# An antibody interface on a PD1-like protein

A lysine on a strand, near a helix rich in charged residues, marks this site. The target is a predicted DNA-binding protein with a PD1-like DNA-binding motif, from Oscillospiraceae, possibly just one domain of it. All structures and outcomes here come from a prediction model, without experimental checks.

Target: MPAIMNHKIGRLLAIRLGPGEDLLRGILESCQKYDFQNAALLSGIGSLKEVRIFNECLMSTTGEEIVYGYDQEPRAWGGRQGVMELCSVKGTVYTSPNGKSTHDLHVAFSNSAGTVLGGRLAEGSLVNLTAEIVIGELL

Starting antibody Fv: VH: QVQLVQSGAEVKKPGESVKVSCKASGYTFTGYIMHWVRQAPGQGLEWMGWIKLFNGKTQYNEKFKGRVTITADKSTSTAYMELSSLRSEDTAVYYCARGFFEYDYWGQGTTVTVSS VL: DIQMTQSPSSLSASVGDRVTITCKASQNIDRDLAWYQQKPGKAPKLLISSASRLGSGVPSRFSGSGSGTDFTLTISSLQPEDFATYFCQQYYTVNSTFGQGTKVEIK

Modelled complex:
């Protein structure tokens, strides 16, 4: 039997993050600001200049986050730097009454050559021009 | 440029109340949470409570619940903290601080002295 | 409440020294930890958030590390303006708590 949680959709929150804003922090702060205790990301697209993820298939033996960015090259990325397309950010955010947020958010992003990578979104993923995100309240 | 400017120093007697103001500028006041933190002489920092400016919700440290009231005036972009039934151990510098998680901007502090 | 314990409570150092301050949480706080610098008579100033993220305008000689319960602030080469008291803060819960502070003094 799957675990089943029956929710209604409450409010919808459309946010736009601007240059240099942190993708994860922006999502979490918006949920906290509007008292979204349980939330799902319904849509999330944009452009990024730095991406930080966790991906167990790509992680080193240290288990640290993987960084893709304007001034950094991942070893297998082909040596390019530049703007990345945020193709998707999806998942859930739960904020407890004491203010602690827990989240399970994943991204898919692409480089200028069209290579797509992804993983669990880490703090420090920075917006290039815009990121447009729709957040649904789960009641 | 973000700025938090607090009201001036206060001298009070035990049993009285004090109300400290914190005027914000340089950002959208209703877009953030305002915290109040105090620091007794030679001591560390102690969180007192917060207010969410967009809806007025508050939460208080249980140590102060019943004596502290945090309010705000959106039209003047000003937050207030009122501490009642003052005791000598309430002598401290009181700070307002902005942030959802960490506090990225702080007021200059307001010294409150409670003496018999 | 989550207790934050800093070590040492004070230290003496010379300009150019590498300084390390630790902060231990009484329970797992993930990476929900900030470091602040406070000079006498002044409000605290944010140095580091999320255990290791350098605040805006903060010199690169400051760095932070750690996760879970054990956290470290490092000043790689102490400067005259770095003589101050340093506090850690957990924000894992809304009832934020602070370490007792570490005073860094001139030797």
């Amino acid at each position: 039997m799957p675990a089943i949680m029956n929710h209604k959709i409450g409010r919808l929150l459309a946010i736009r993050l601007g240059p240099g804003e942190d993708l994860l922090r922006g999502i979490l702060e918006s949920c906290q600001k509007y008292d979204f205790q349980n939330a799902a990301l319904l849509s999330g697209i944009g452009s990024l200049k730095e991406v930080r993820i966790f991906n167990e298939c790509l992680m080193s033996t240290t288990g640290e986050e993987i960084v893709y960015g304007y001034d950094q090259e991942p070893r297998a990325w082909g040596g390019r730097q530049g703007v990345m397309e945020l193709c998707s950010v999806k998942g859930t955010v739960y904020t407890s009454p004491n203010g602690k947020s827990t989240h399970d958010l994943h991204v898919a992003f692409s480089n200028s050559a069209g290579t797509v990578l992804g993983g669990r979104l880490a703090e420090g993923s920075l917006v290039n021009l815009t990121a447009e995100i729709v957040i649904g309240e789960l009641l | 440029q973000v700025q938090l400017v607090q009201s001036g120093a206060e001298v009070k007697k035990p049993g009285e109340s004090v109300k400290v103001s914190c005027k914000a500028s340089g950002y959208t006041f209703t877009g953030y949470i305002m915290h109040w933190v105090r620091q007794a002489p030679g001591q560390g920092l102690e969180w007192m409570g917060w207010i969410k400016l967009f809806n007025g919700k508050t939460q208080y440290n249980e140590k102060f619940k019943g004596r502290v009231t945090i309010t705000a005036d959106k039209s003047t972009s000003t937050a207030y903290m009122e501490l009642s039934s003052l005791r000598s151990e309430d002598t401290a510098v009181y700070y307002c601080a902005r942030g959802f998680f960490e506090y990225d901007y702080w007021g200059q502090g307001t010294t409150v002295t409670v003496s018999s | 409440d989550i207790q934050m314990t800093q070590s040492p409570s004070s230290l003496s150092a010379s300009v150019g020294d590498r300084v390390t301050i630790t902060c231990k949480a009484s329970q797992n706080i993930d990476r929900d930890l900030a470091w602040y610098q406070q000079k006498p008579g002044k409000a605290p100033k944010l140095l580091i958030s999320s255990a290791s993220r350098l605040g805006s305008g903060v010199p690169s000689r400051f760095s932070g590390s750690g996760s879970g319960t054990d956290f470290t602030l490092t000043i790689s080469s102490l400067q005259p303006e770095d003589f101050a008291t340093y506090f850690c803060q957990q924000y894992y819960t809304v009832n934020s708590t602070f370490g007792q502070g570490t005073k860094v003094e001139i030797k």

H: and L: mark the binder's heavy and light chains, and unprefixed residues belong to the target. Numbering is sequential along each chain. Each design modifies the reference, the best design so far.

## The helix and its neighbors

The first design makes H:F100L and H:E102Y in CDR-H3. H:F100 lies against E29, Q32 and K33, while H:E102 forms a salt bridge with R25. Predicted affinity falls sharply relative to the reference. The model cannot place the binder confidently, perhaps because a broad ring and a charge pair disappear together.

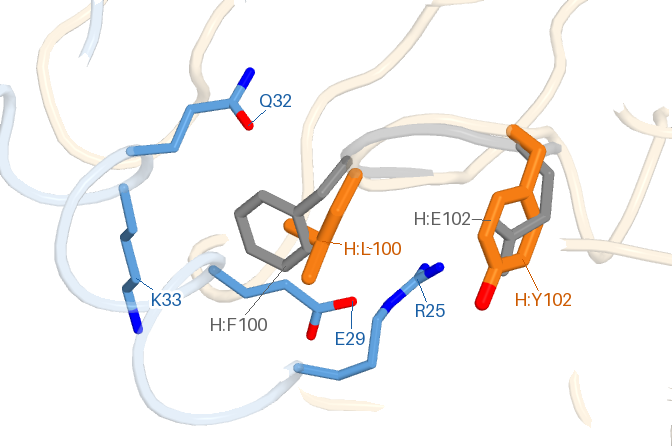
H:F100L and H:E102Y overlaid on the earlier pose near R25, E29, Q32 and K33, with old side chains gray, new ones orange and target residues blue. Dashes in these pictures mark polar contacts in a single prediction; the text counts only contacts that most of the models share.

Next, H:K57F in CDR-H2 and L:R53F in CDR-L2 replace residues that form salt bridges with D35 and D22, respectively. Predicted recognition is much poorer, and no reliable pose emerges. Phenylalanine cannot balance an aspartate's charge, but the two edits' effects cannot be separated.

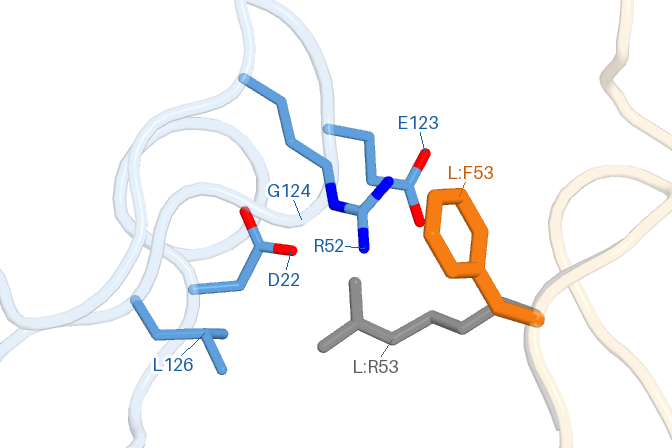
L:R53F overlaid on the earlier pose near D22, E123 and G124.

L:Y91L and L:Y92F alter CDR-L3, where L:Y91 grazes R25 and L:Y92 rests against K100. This form is predicted to perform far worse than the reference. Its placement is uncertain, and the old contacts do not readily explain so large a drop.

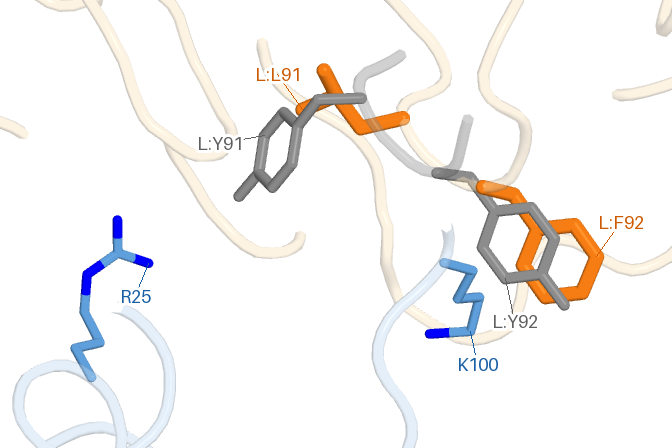
L:Y91L and L:Y92F with R25 and K100.

H:I33K changes a CDR-H1 residue touching Q32, and L:D32Y removes a CDR-L1 salt bridge to K100. With both made, the binder is expected to bind worse. No dependable pose results; lost charge pairing or the longer, charged side chain near Q32 could be responsible.

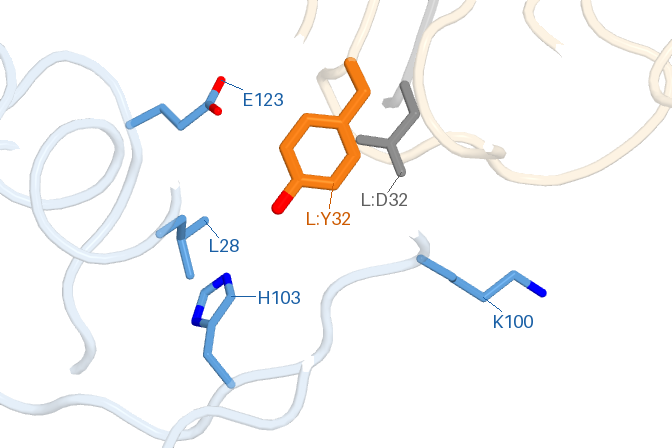
L:D32Y with L28, K100, H103 and E123.

H:K52W replaces a CDR-H2 lysine that hydrogen-bonds to the Q32 backbone and bridges to D35. Alongside it, L:D32E lengthens the acid paired with K100. The combination appears strongly unfavorable to predicted binding, and the pose is unresolved. L:D32E preserves charge, so suspicion leans toward the bulky, neutral tryptophan.

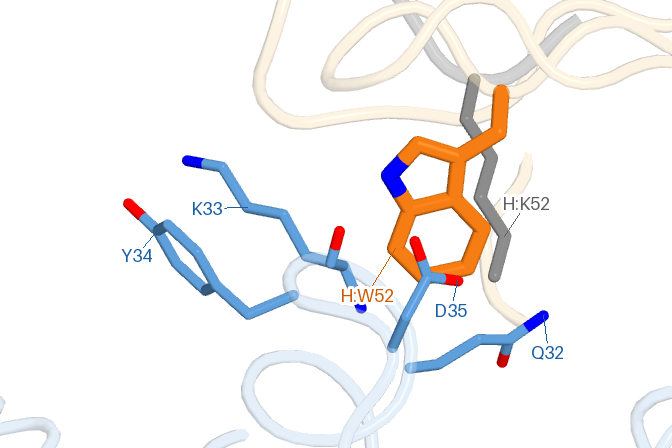
H:K52W overlaid on the earlier pose near Q32, K33, Y34 and D35.

H:F101E replaces the ring covering R25, L28, E29 and Q32, while L:V94H changes a CDR-L3 residue that only brushes N98 and G99. Computed affinity drops steeply. The model settles on no arrangement, plausibly because glutamate would sit poorly beside greasy L28 and acidic E29, though the histidine may contribute.

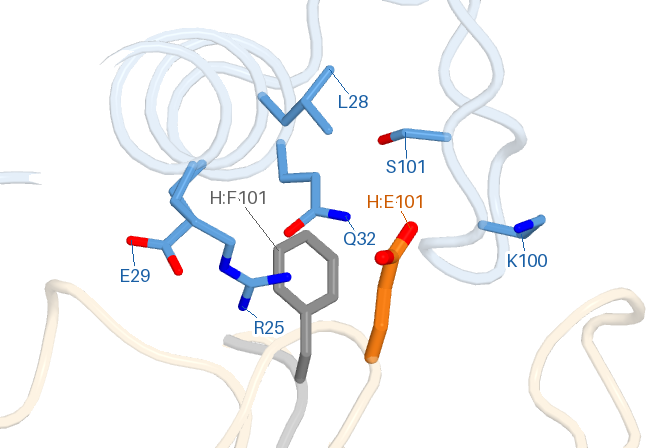
H:F101E with R25, L28, E29 and Q32.

H:F54D and H:N55D put two acids into CDR-H2, where H:F54 leans on K33 and Y34, and H:N55 hydrogen-bonds to D35. Modelled recognition is far poorer, with no trustworthy pose. Losing the ring while adding negative charge near D35 is a likely cause.

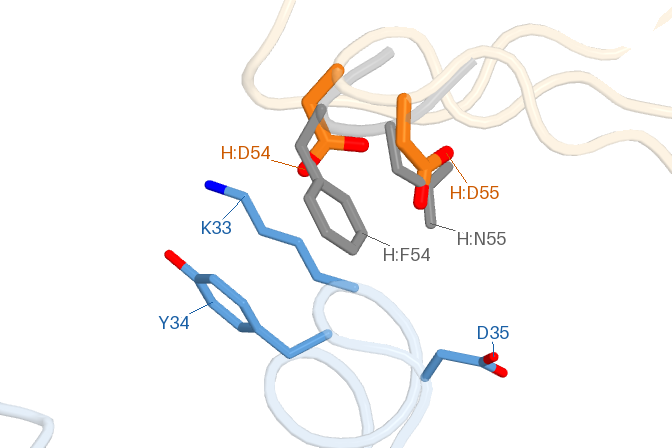
H:F54D and H:N55D with K33, Y34 and D35.

## Around K100 and N98

H:K57P and L:D32P replace salt-bridge partners of D35 and K100, respectively. This form is predicted to fare much worse than the reference. Its position is unclear; besides removing both charges, the prolines may distort their loops.

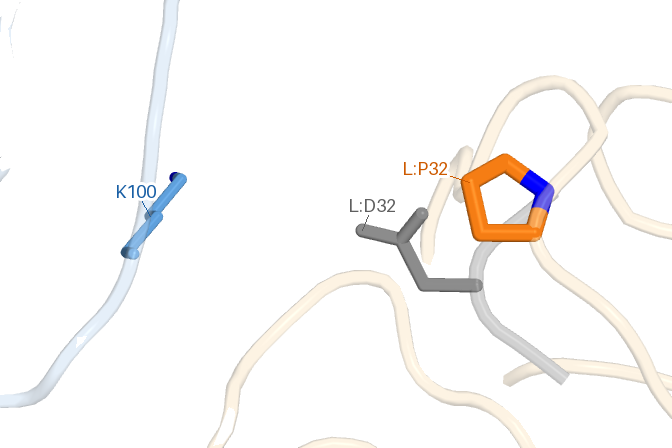
L:D32P with K100.

L:D30E lengthens another CDR-L1 acid bridging to K100, and L:V94S changes the valine skimming N98 and G99. With these edits, the binder is expected to bind better, and the design becomes the reference. L:E30 keeps the salt bridge, while L:S94 hydrogen-bonds to the N98 backbone through both its own backbone and its side chain. Elsewhere, H:I33 loses contact with Q32. A small polar residue probably suits this exposed backbone, although neither edit is tested alone.

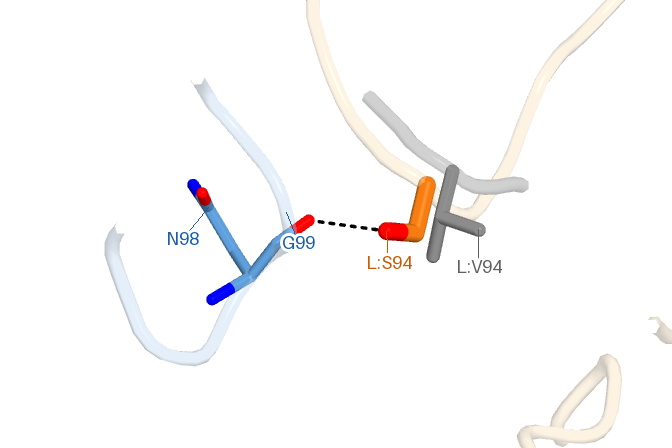
L:V94S with N98 and G99.

L:S52K changes a CDR-L2 serine with no steady target contact, and L:Y92D replaces the tyrosine against K100. The pair appears favorable to predicted binding, and both edits enter the reference. L:D92 still touches K100 and adds a salt bridge, while L:D32 loses its own. L:K52 pairs with E65 despite the nearby positive charge of R52, and L:R31 also gains a bridge to E65. Better charge matching around E65 and K100 may explain the gain.

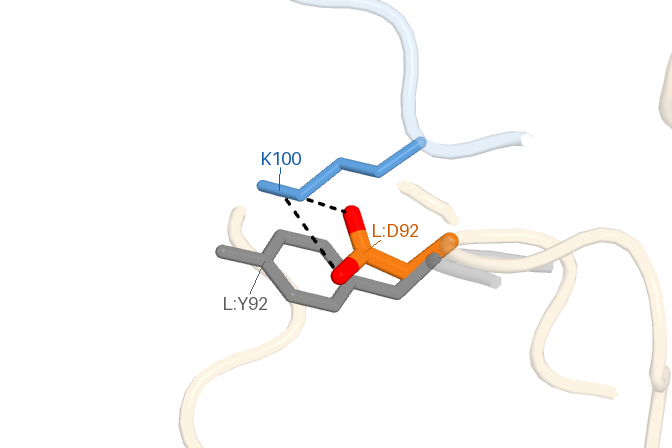
L:Y92D with K100.

## CDR-L2 and the helix face

H:E102G removes the acid paired with R25, while L:K52Y replaces the lysine lying near R52 and bridging to E65. Predicted affinity is greatly reduced, and the model finds no convincing placement. Earlier references manage without a contact at L:52, which points toward the lost R25 bridge or a more flexible CDR-H3, though tyrosine's bulk could also matter.

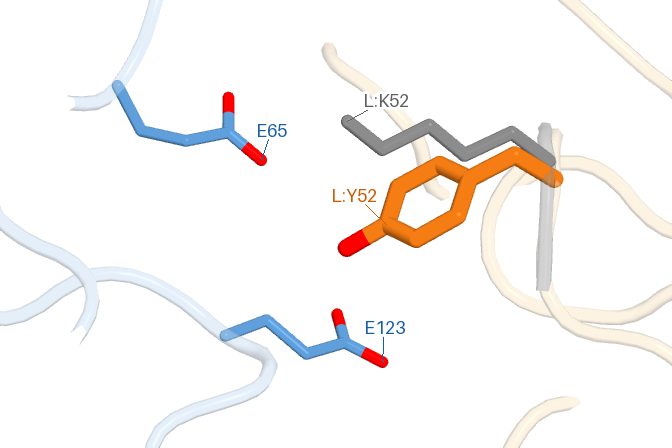
L:K52Y overlaid on the earlier pose near E65 and E123.

H:G31D adds a side chain where CDR-H1 just reaches K33. It comes with L:R53F, replacing an arginine that now bridges to both D22 and E123. Predicted recognition is better, and this becomes the reference. H:D31 forms a salt bridge with K33, and L:F53 lies against E123 and G124, where glycine may leave room for a flat ring. Since L:R53F also occurs in the much poorer design with H:K57F, that earlier loss may stem from removing the D35 bridge, although the backgrounds differ.

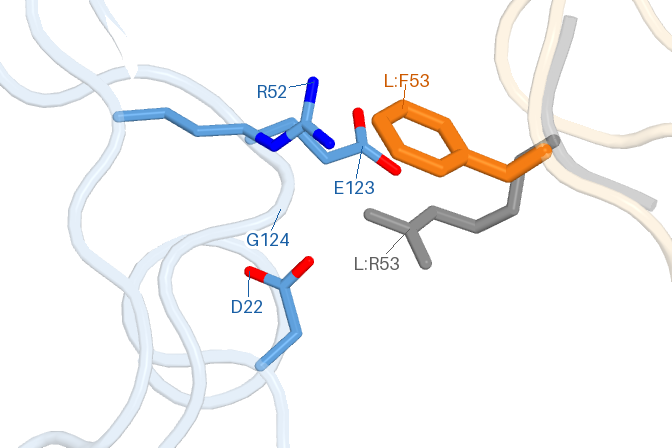
L:R53F with D22, R52, E123 and G124.

H:D31S removes the acid paired with K33, and H:F54W enlarges the ring against K33 and Y34. This form is predicted to perform far worse than the reference. H:S31 hardly reaches K33, while H:W54 touches K33 and hydrogen-bonds to its backbone but leaves Y34. H:F100 gains contact with Q32 and L:F53 with R52, yet L:E30 loses its K100 bridge. The new contacts apparently cannot offset the lost charge pairs and aromatic contact.

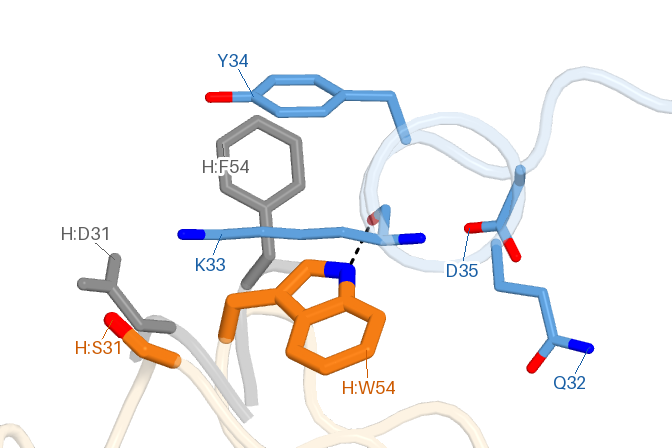
H:D31S and H:F54W with Q32, K33, Y34 and D35.

H:D31E lengthens the acid bridging to K33, and H:F101I replaces the ring over L28, E29 and Q32. With both made, the binder is expected to bind much worse. No firm pose emerges. Isoleucine may cover the helix less well than a flat ring, though glutamate's extra length could also hurt.

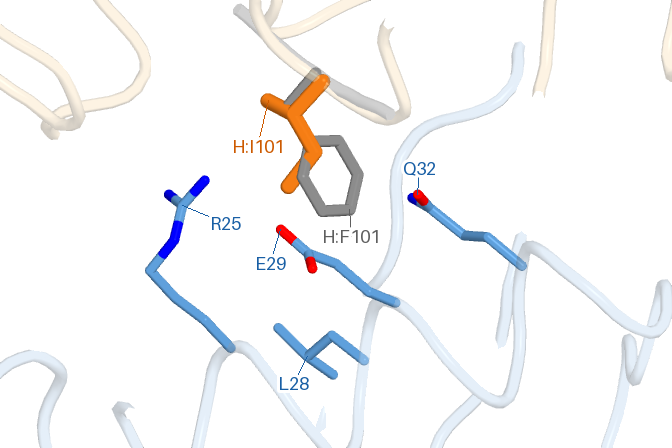
H:F101I with R25, L28, E29 and Q32.

## The whole interface

The best design carries H:G31D, L:D30E, L:S52K, L:R53F, L:Y92D and L:V94S. It is predicted to bind far better than the starting design, with a confidently modelled interface.

Final Fv: VH: QVQLVQSGAEVKKPGESVKVSCKASGYTFTDYIMHWVRQAPGQGLEWMGWIKLFNGKTQYNEKFKGRVTITADKSTSTAYMELSSLRSEDTAVYYCARGFFEYDYWGQGTTVTVSS VL: DIQMTQSPSSLSASVGDRVTITCKASQNIERDLAWYQQKPGKAPKLLISSAKFLGSGVPSRFSGSGSGTDFTLTISSLQPEDFATYFCQQYDTSNSTFGQGTKVEIK

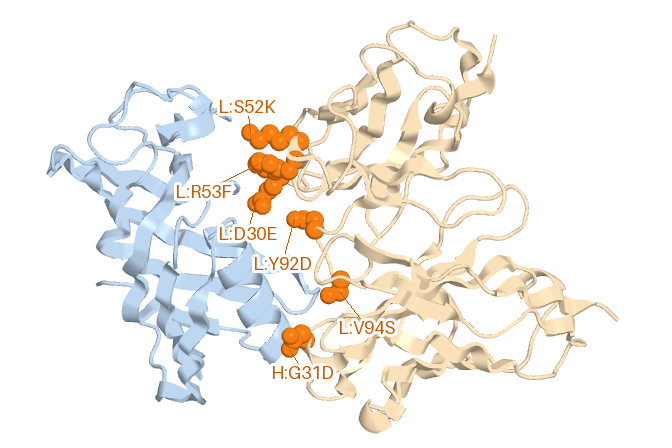
The final complex, with the target pale blue, the binder pale orange and side chains that differ from the start as orange spheres.

Because every design changes two residues, preferences at single positions remain inferences. The predictions favor phenylalanines along the helix: H:F54 against K33 and Y34, H:F100 against E29 and K33, and H:F101 over L28, E29 and Q32.

Around these rings, they favor complementary charges. Acids at H:31 and H:102 meet K33 and R25, and those at L:30 and L:92 meet K100. Lysines at H:52 and H:57 pair with D35, while L:R31 and L:K52 pair with E65. A small polar residue at L:94 suits the N98 backbone, and a ring at L:53 fits against E123 and G124.

The predictions argue against resizing or charging the three heavy-chain rings, removing the partners of R25 or D35, placing acids beside D35, and introducing prolines at charge-pairing positions.